Engineer: The target is an Smr domain-containing protein from a marine sediment metagenome: MISKDYHGYPLNDAIDDLNRIIGEVRMSGRAEYAEFITGFGVIRAAFFSALKTYGLNPSYKIGNEGIIIVVIE

The starting nanobody, numbered sequentially along its chain, is: QVQLVETGGGLVQAGGSLRLSCAASGNVYIIRTMGWFRQAPGKQRELVAAILEGVITFYADSVKGRFTISRDNTKGSVYLQMNSLKPEDTAVYYCAAPRKGGGGGRTQYWGRGTQVTVSS

Predicted structure:
């Protein structure tokens, strides 16, 4: 399981880190459950859009929609 | 099914540059992500760089700003431009690609490797 908090990140740094995580998981040849703590602003919107572009199925965590959940593969 | 062949390795002085190439053949349409690993003697293999969906790149911190991965979209070949080389970059470099399959866990394709040696 991957869990990461992007509080305090500039948007471009957060997106770079997301791309790194996707790349590392895909190159490992395994699937991983991930929770991305993004808050309710531009990082959340950008992450949701980027994950959909990767062909993944993100959703918001029940009870805390500042967290995006996804299985990365 | 898919074969990966690395070229471009060699001996170079510190501060120099090399460009590695990875030629892919076979059923290349099942490959969405390609990358480079390296393994120095006595060390574990490490991921150096990858290109995802043909366009999105990432790099290990140790090579960021010095290495550039790119892809020839027409041939599916992948390149690693290595600049400002250091002796610590000395390793066998492997091209690799995970294949997309059903469920979790995916078979990866690997090249044979190409030696890069950076002398001081």
């Amino acid at each position: 399981m991957i869990s990461k908090d992007y509080h305090g990140y500039p948007l471009n740094d957060a997106i770079d880190d997301l791309n790194r995580i996707i790349g590392e998981v895909r190159m490992s040849g395994r699937a991983e459950y991930a929770e991305f703590i993004t808050g309710f602003g531009v990082i959340r919107a950008a992450f949701f859009s980027a994950l959909k572009t990767y062909g993944l199925n993100p959703s918001y965590k029940i009870g805390n929609e500042g967290i995006i959940i996804v299985v990365i593969e | 099914q898919v074969q990966l062949v690395e070229t471009g390795g060699g001996l170079v002085q510190a501060g120099g540059s090399l460009r590695l190439s990875c030629a892919a053949s076979g059923n290349v349409y099942i490959i969405r992500t390609m990358g480079w690993f390296r393994q120095a003697p006595g060390k574990q293999r490490e991921l150096v760089a990858a290109i995802l969906e043909g366009v999105i790149t990432f790099y290990a911190d140790s090579v960021k700003g010095r290495f550039t991965i790119s892809r020839d979209n027409t041939k599916g070949s992948v390149y690693l431009q290595m600049n400002s080389l250091k002796p610590e970059d000395t390793a066998v470099y492997y091209c690799a690609a995970p294949r997309k399959g059903g469920g979790g866990g995916r078979t990866q394709y690997w090249g044979r490797g190409t030696q890069v040696t950076v002398s001081s």

Analyst: Every structure here, and every judgment that binding rises, falls or holds, is computed rather than measured.

Engineer: The first mutant has L52V and F58K in CDR2, and G105Y in CDR3. The binder's L52 lies against target I22, G23 and Y54, F58 covers R20, G23 and E24, and G105 grazes G29 and R30. Are these edits likely to hurt the interaction?

Analyst: Yes, they likely hurt it. The mutant has no reliable pose, so its contacts are unknown. Shrinking one hydrophobic side chain and replacing another with a charge may weaken the hold on the target's helices.

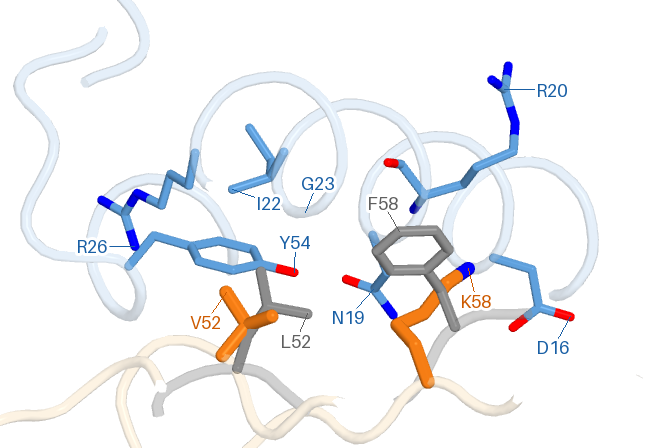
Binder edits L52V and F58K near target R20, I22, G23 and Y54, with old side chains gray, new ones orange and target residues blue. Each close-up shows one of several predicted models, with close polar atoms joined by dashes; only those that persist from model to model count as bonds in the text.

Engineer: Take T33K in CDR1 with E53R. Binder T33 touches target M27, while E53 forms a salt bridge with R26 and leans on Y54. Do these edits raise binding?

Analyst: They don't; predicted binding drops, and the placement is uncertain. Two new positive charges near the target's R26 could be repelled by it.

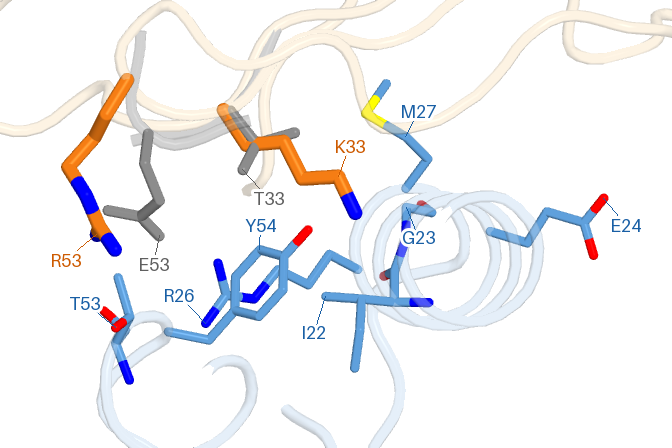
T33K and E53R, overlaid on the earlier pose, near target R26, M27 and Y54.

Engineer: Is E53S with I56D harmful or helpful? E53 has that bridge to R26, and binder I56 rests on target N19 and Y54.

Analyst: Harmful, by prediction, with no dependable structure. Serine cannot form the salt bridge and aspartate is a poor partner for an aromatic ring, so either edit could be responsible.

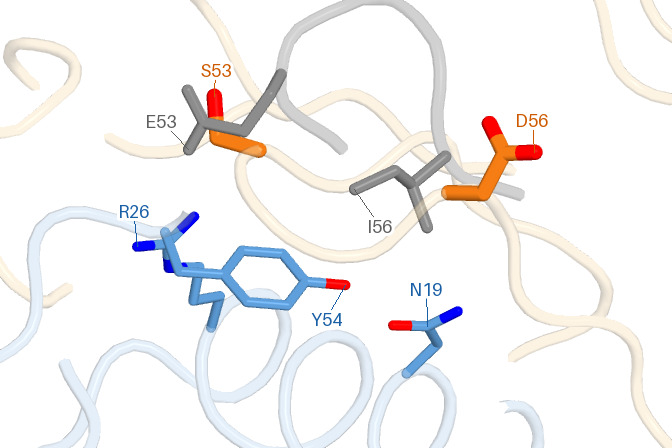
E53S and I56D, overlaid on the earlier pose, near target N19, R26 and Y54.

Engineer: Next come T33L, F58M and R106K. T33 meets M27 and F58 spans R20, G23 and E24. In CDR3, R106 makes a backbone hydrogen bond with target G29 and a salt bridge with E73. Is this mutant stickier?

Analyst: No, it is expected to be less sticky. Hydrophobic character at 58 and charge at 106 are preserved, so shape may matter, but without a trustworthy pose the cause stays open.

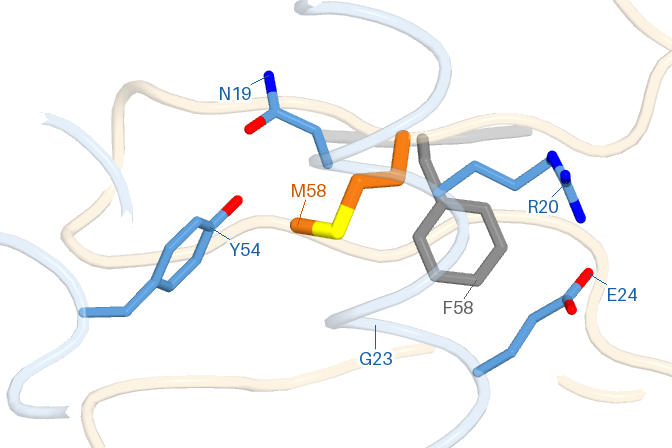
F58M beside target R20, G23 and E24.

Engineer: Suppose L52T, G105Y and R106N go in. L52 touches I22, G23 and Y54, G105 skims G29 and R30, and R106 holds G29 and E73. What happens to binding?

Analyst: It would probably weaken. No clear binding mode emerges. Threonine offers less nonpolar surface than leucine, and asparagine has no charge for E73, though neither edit is isolated.

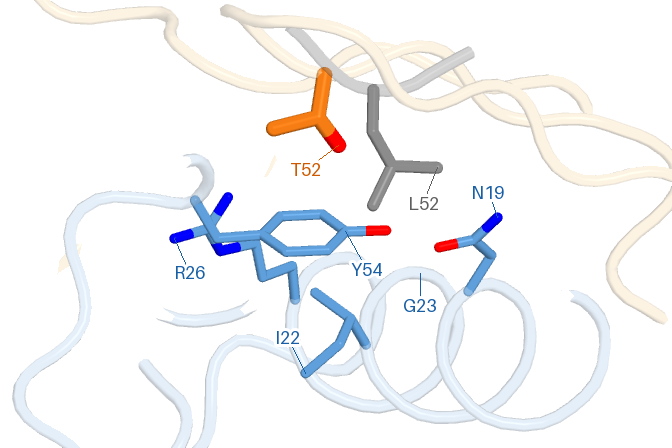
L52T beside target I22, G23 and Y54.

Engineer: Consider G35L, I56P, F58I and G103K. Binder G35 brushes M27, I56 and F58 lie along the target's N19 to E24 stretch, and G103 has no steady partner. Is this a downgrade from the incumbent?

Analyst: Yes, a predicted downgrade, with the pose unresolved. Proline could distort the CDR2 strand, or leucine could crowd the space by M27.

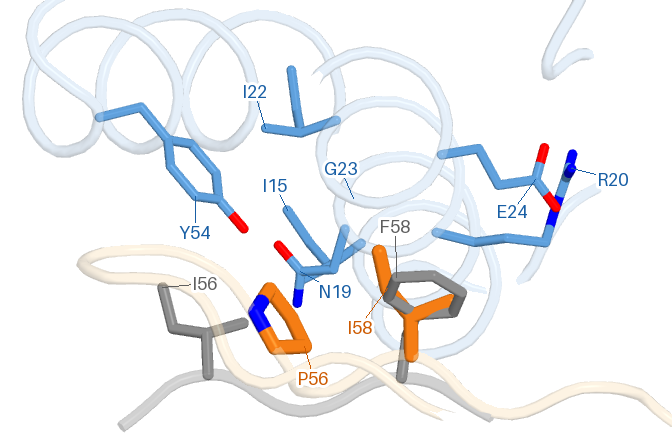
I56P and F58I, overlaid on the earlier pose, near target N19, R20, E24 and Y54.

Engineer: E53M, F58L and G103A replace the partner of R26, the ring over R20, G23 and E24, and a glycine with no lasting contact. Is that likely to hurt?

Analyst: No, the interaction probably stays about the same. The pose is too uncertain to explain why, though it hints that E53 and F58 are replaceable. The starting design remains the incumbent.

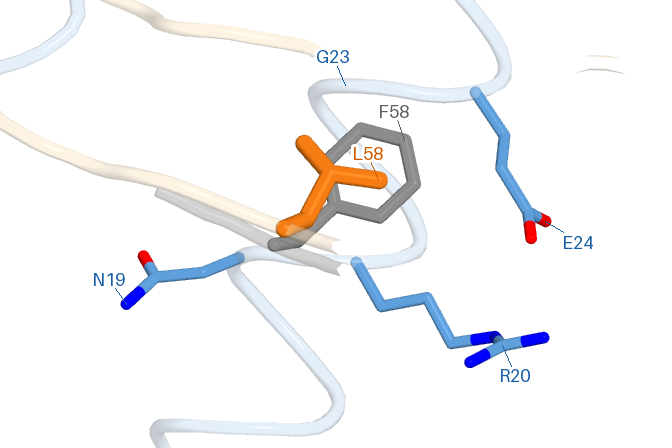
F58L beside target R20, G23 and E24.

Engineer: Say whether T33N alone raises binding. The threonine sits against target M27.

Analyst: It does in the prediction, and this mutant becomes the incumbent. N33 forms a hydrogen bond with target R26. Its amide reaches a little farther than threonine's hydroxyl, which plausibly lets it anchor CDR1 to the helix.

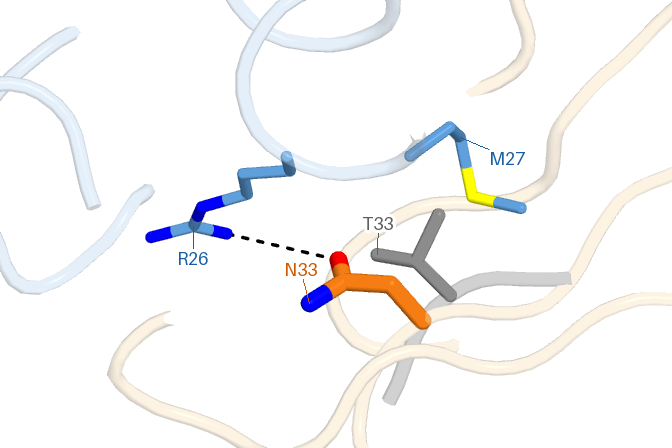
T33N beside target R26 and M27.

Engineer: Now R32I, L52F, P98V and R106K. Binder R32 has no steady contact, L52 meets I22, G23 and Y54, P98 lies on R26 and M27, and R106 now only grazes G29. Harmful or helpful?

Analyst: Helpful, as modelled, and all four carry forward. F52 covers G23, R26 and M27, V98 touches M27 and G29, and K106 settles on G29, while I32 stays out of contact. N33 bonds to the R26 backbone, binder L47 reaches G23 and F58 reaches N19, although E53 lets go of R26 and Y54. A glycine leaves a helix surface open for a flat ring, so F52 over G23 may contribute, but the credit belongs to the set.

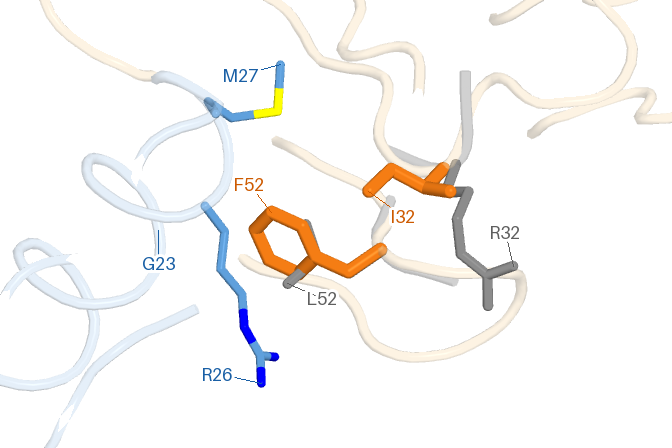
L52F and R32I, with the old binder overlaid on the new pose, near target G23, R26 and M27.

Engineer: Do G101D and G105R make the binder stickier? Neither CDR3 glycine keeps a contact in the incumbent.

Analyst: Yes, it is predicted to be stickier, and both edits stay. Neither new residue has a steady target partner, so the contacts don't explain it. Replacing glycines might make the loop less floppy.

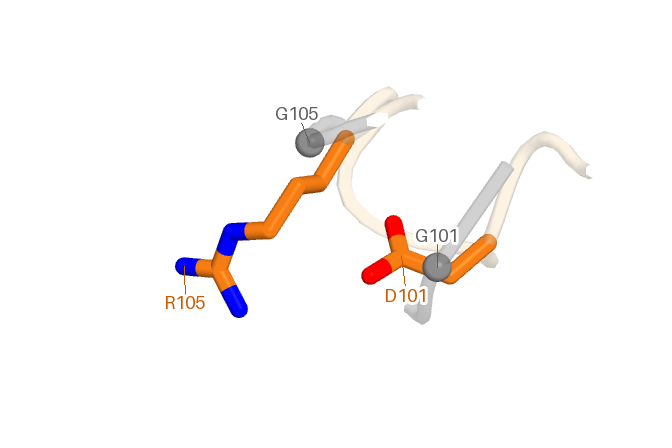
G101D and G105R, with no target residue close enough to be drawn.

Engineer: Suppose we introduce N33S, I56L and K106R. N33 bonds to the R26 backbone, I56 now just skims R26 and Y54, and K106 rests on G29. What happens?

Analyst: Binding would probably weaken. S33 loses the hydrogen bond and only brushes M27, while L56 touches as lightly as isoleucine did. R106 keeps G29 and adds a salt bridge to E73, which apparently doesn't compensate. Serine may be too short to reach R26.

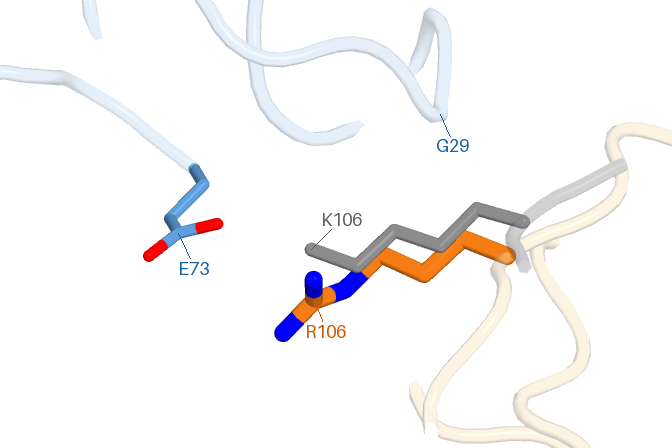
K106R beside target G29 and E73.

Engineer: Is N33Y, which replaces that same partner of the R26 backbone, a downgrade?

Analyst: No, essentially a lateral move in the prediction, so N33 stays. Y33 lies against R26 and hydrogen-bonds both to it and to the backbone of E73. Keeping a bond to R26 may be what matters, since the extra contacts bring no clear gain.

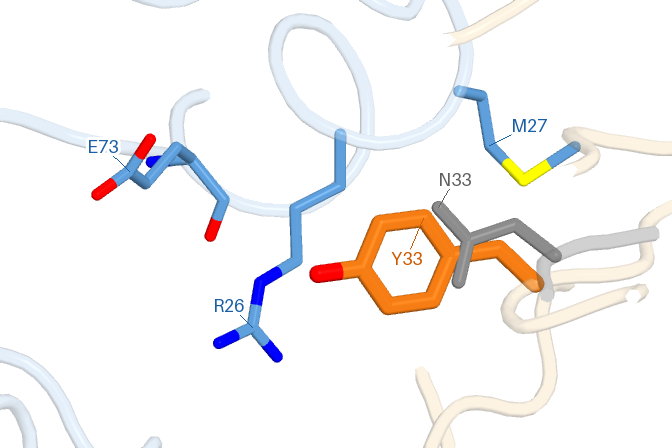
N33Y beside target R26, M27 and E73.

Engineer: Are N33Q, G35Q, A96L and Q108M likely to hurt? N33 holds R26, and binder G35 and A96 lightly touch M27. Q108 bonds to the M27 backbone and leans on S28.

Analyst: Yes, they likely hurt a great deal, and no convincing pose remains. Larger residues at 35 and 96 may fill the room M27 needs, and methionine at 108 cannot replace glutamine's hydrogen bond.

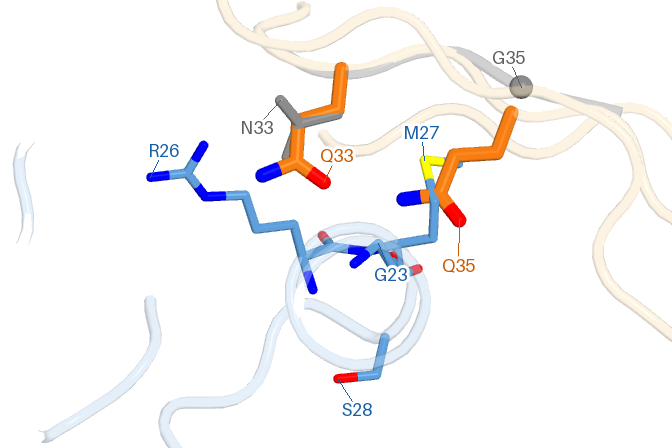
N33Q and G35Q, overlaid on the earlier pose, near target R26, M27 and S28.

Engineer: Say whether V98A with Q108S raises binding. V98 touches M27 and G29, and Q108 engages M27 and S28.

Analyst: It doesn't; predicted binding falls sharply. A98 keeps only M27, S108 loses the hydrogen bond, and K106 leaves G29. Binder T107 picks up G29 and a bond to the S28 backbone, apparently not enough. Both replacements seem too short to clasp the end of the helix.

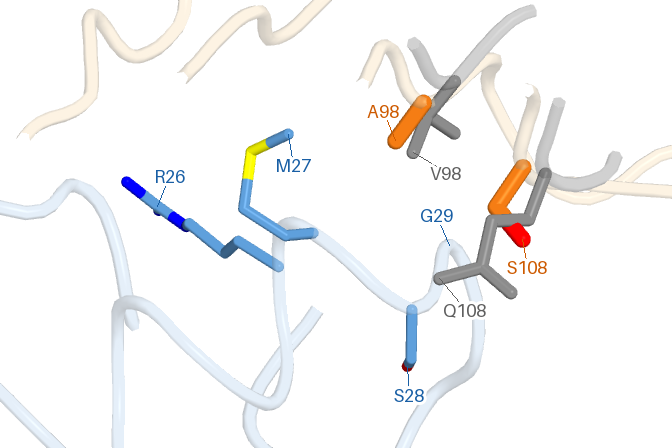
V98A and Q108S near target M27, S28 and G29.

Engineer: Is F52W harmful or helpful? The phenylalanine covers target G23, R26 and M27.

Analyst: Very harmful, according to the prediction. W52 keeps G23 and R26 but no longer touches M27. This edit stands alone, and I infer that the larger double ring fits poorly against the helix.

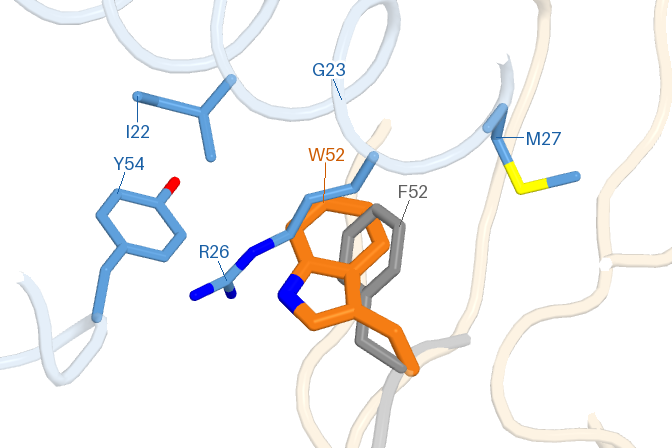
F52W near target G23, R26 and M27.

Engineer: Do G54D and F58Y make it stickier? Binder G54 has no steady contact, and F58 lies on target N19 and R20.

Analyst: Yes, stickier as computed, giving a new incumbent. D54 forms a salt bridge with R26, while Y58 keeps the same neighbors. The charge pair is a plausible cause, though the added hydroxyl isn't tested separately.

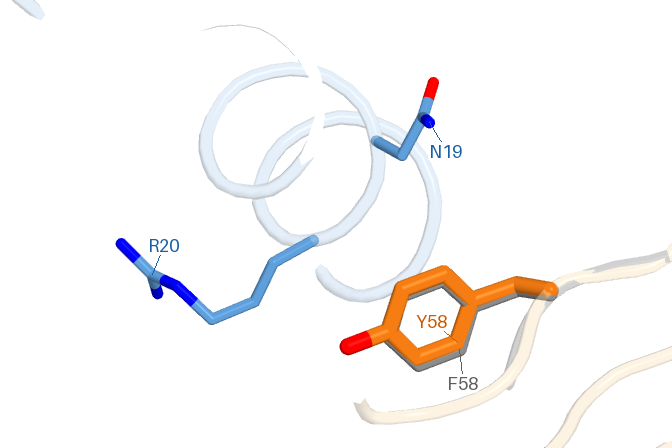
F58Y beside target N19 and R20.

Engineer: Suppose V55G, Y58V and R99L are added. Y58 rests on N19 and R20, and binder V55 and R99 have no steady partners. What would binding do?

Analyst: It would likely improve, and all three are kept. V58 touches target Y54 instead, while G55 and L99 make no steady contact. F52 gains I22 and Y54 but releases M27, and D54 loses its salt bridge. CDR2 seems to resettle onto the I22 and Y54 patch, which suggests that neither the bridge nor F52's contact with M27 is essential.

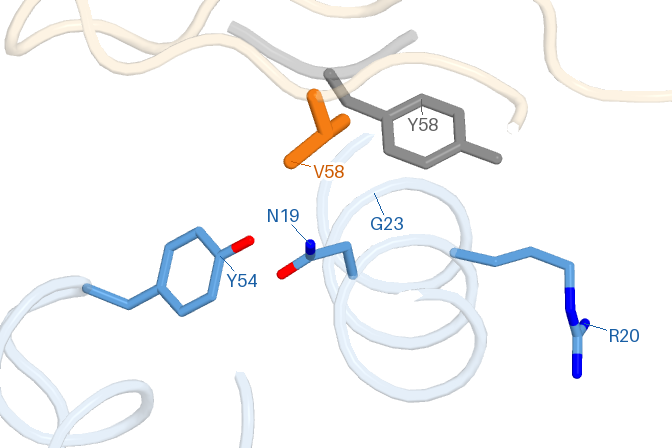
Y58V near target N19, R20 and Y54.

Engineer: Should V98Y count as a downgrade from the incumbent? The valine touches target M27 and G29.

Analyst: Yes, a large predicted downgrade. Y98 retains only G29, and Q108 loses its packing against S28. The ring is probably too bulky to sit beside M27 and disturbs the neighboring contact.

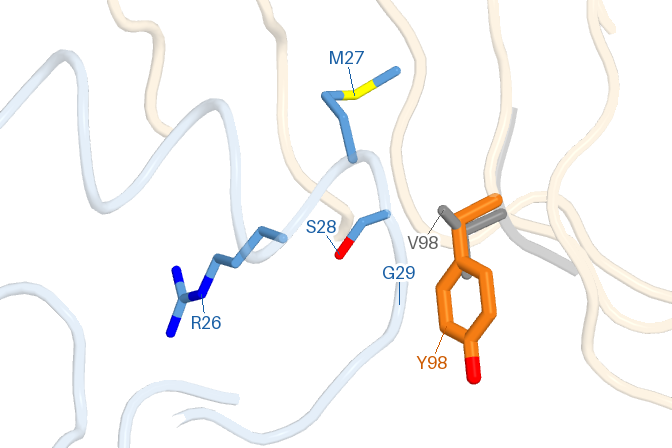
V98Y near target M27, S28 and G29.

Engineer: Which design is best overall?

Analyst: The one with R32I, T33N, L52F, G54D, V55G, F58V, P98V, R99L, G101D, G105R and R106K. It is predicted to bind far better than the start, with a confidently modelled interface: QVQLVETGGGLVQAGGSLRLSCAASGNVYIIINMGWFRQAPGKQRELVAAIFEDGITVYADSVKGRFTISRDNTKGSVYLQMNSLKPEDTAVYYCAAVLKDGGGRKTQYWGRGTQVTVSS

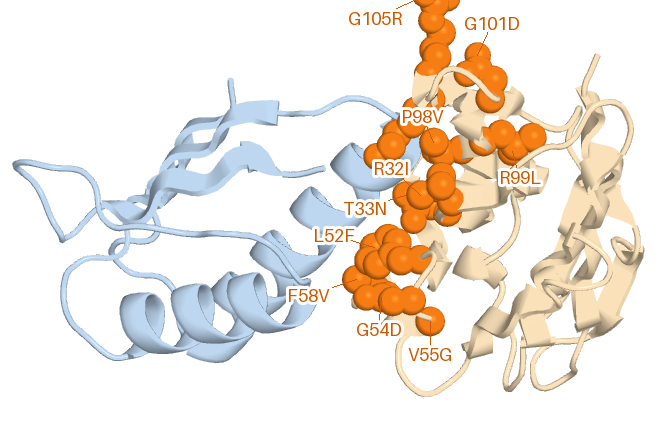
The final complex, with the target pale blue, the binder pale orange and the changed side chains as orange spheres.

Engineer: What does this target want from a binder?

Analyst: The predictions favor a close fit around target M27, supplied by binder F37, A50 and V98, with compact hydrophobic valine preferred to tyrosine at 98. They favor polar side chains that reach the target's backbone, N33 for R26 and Q108 for M27, though tyrosine does about as well at 33. Position 52 suits phenylalanine, which covers I22, G23, R26 and Y54, with nonpolar I56 and V58 also on Y54. Around this core, binder L47 lies on G23 and E24, and K106 on G29. Binder K64 pairs with target D16, which also sits near the like-charged binder D61, though no edit tests those two positions.

The clearest things to avoid are tryptophan at 52 and tyrosine at 98. Combined edits also argue against shortening 98 and 108, enlarging 35 and 96, or putting positive charges at 33 and 53. Salt bridges to R26 and E73 appear dispensable, so the predictions favor keeping the packing and backbone hydrogen bonds ahead of adding charge pairs.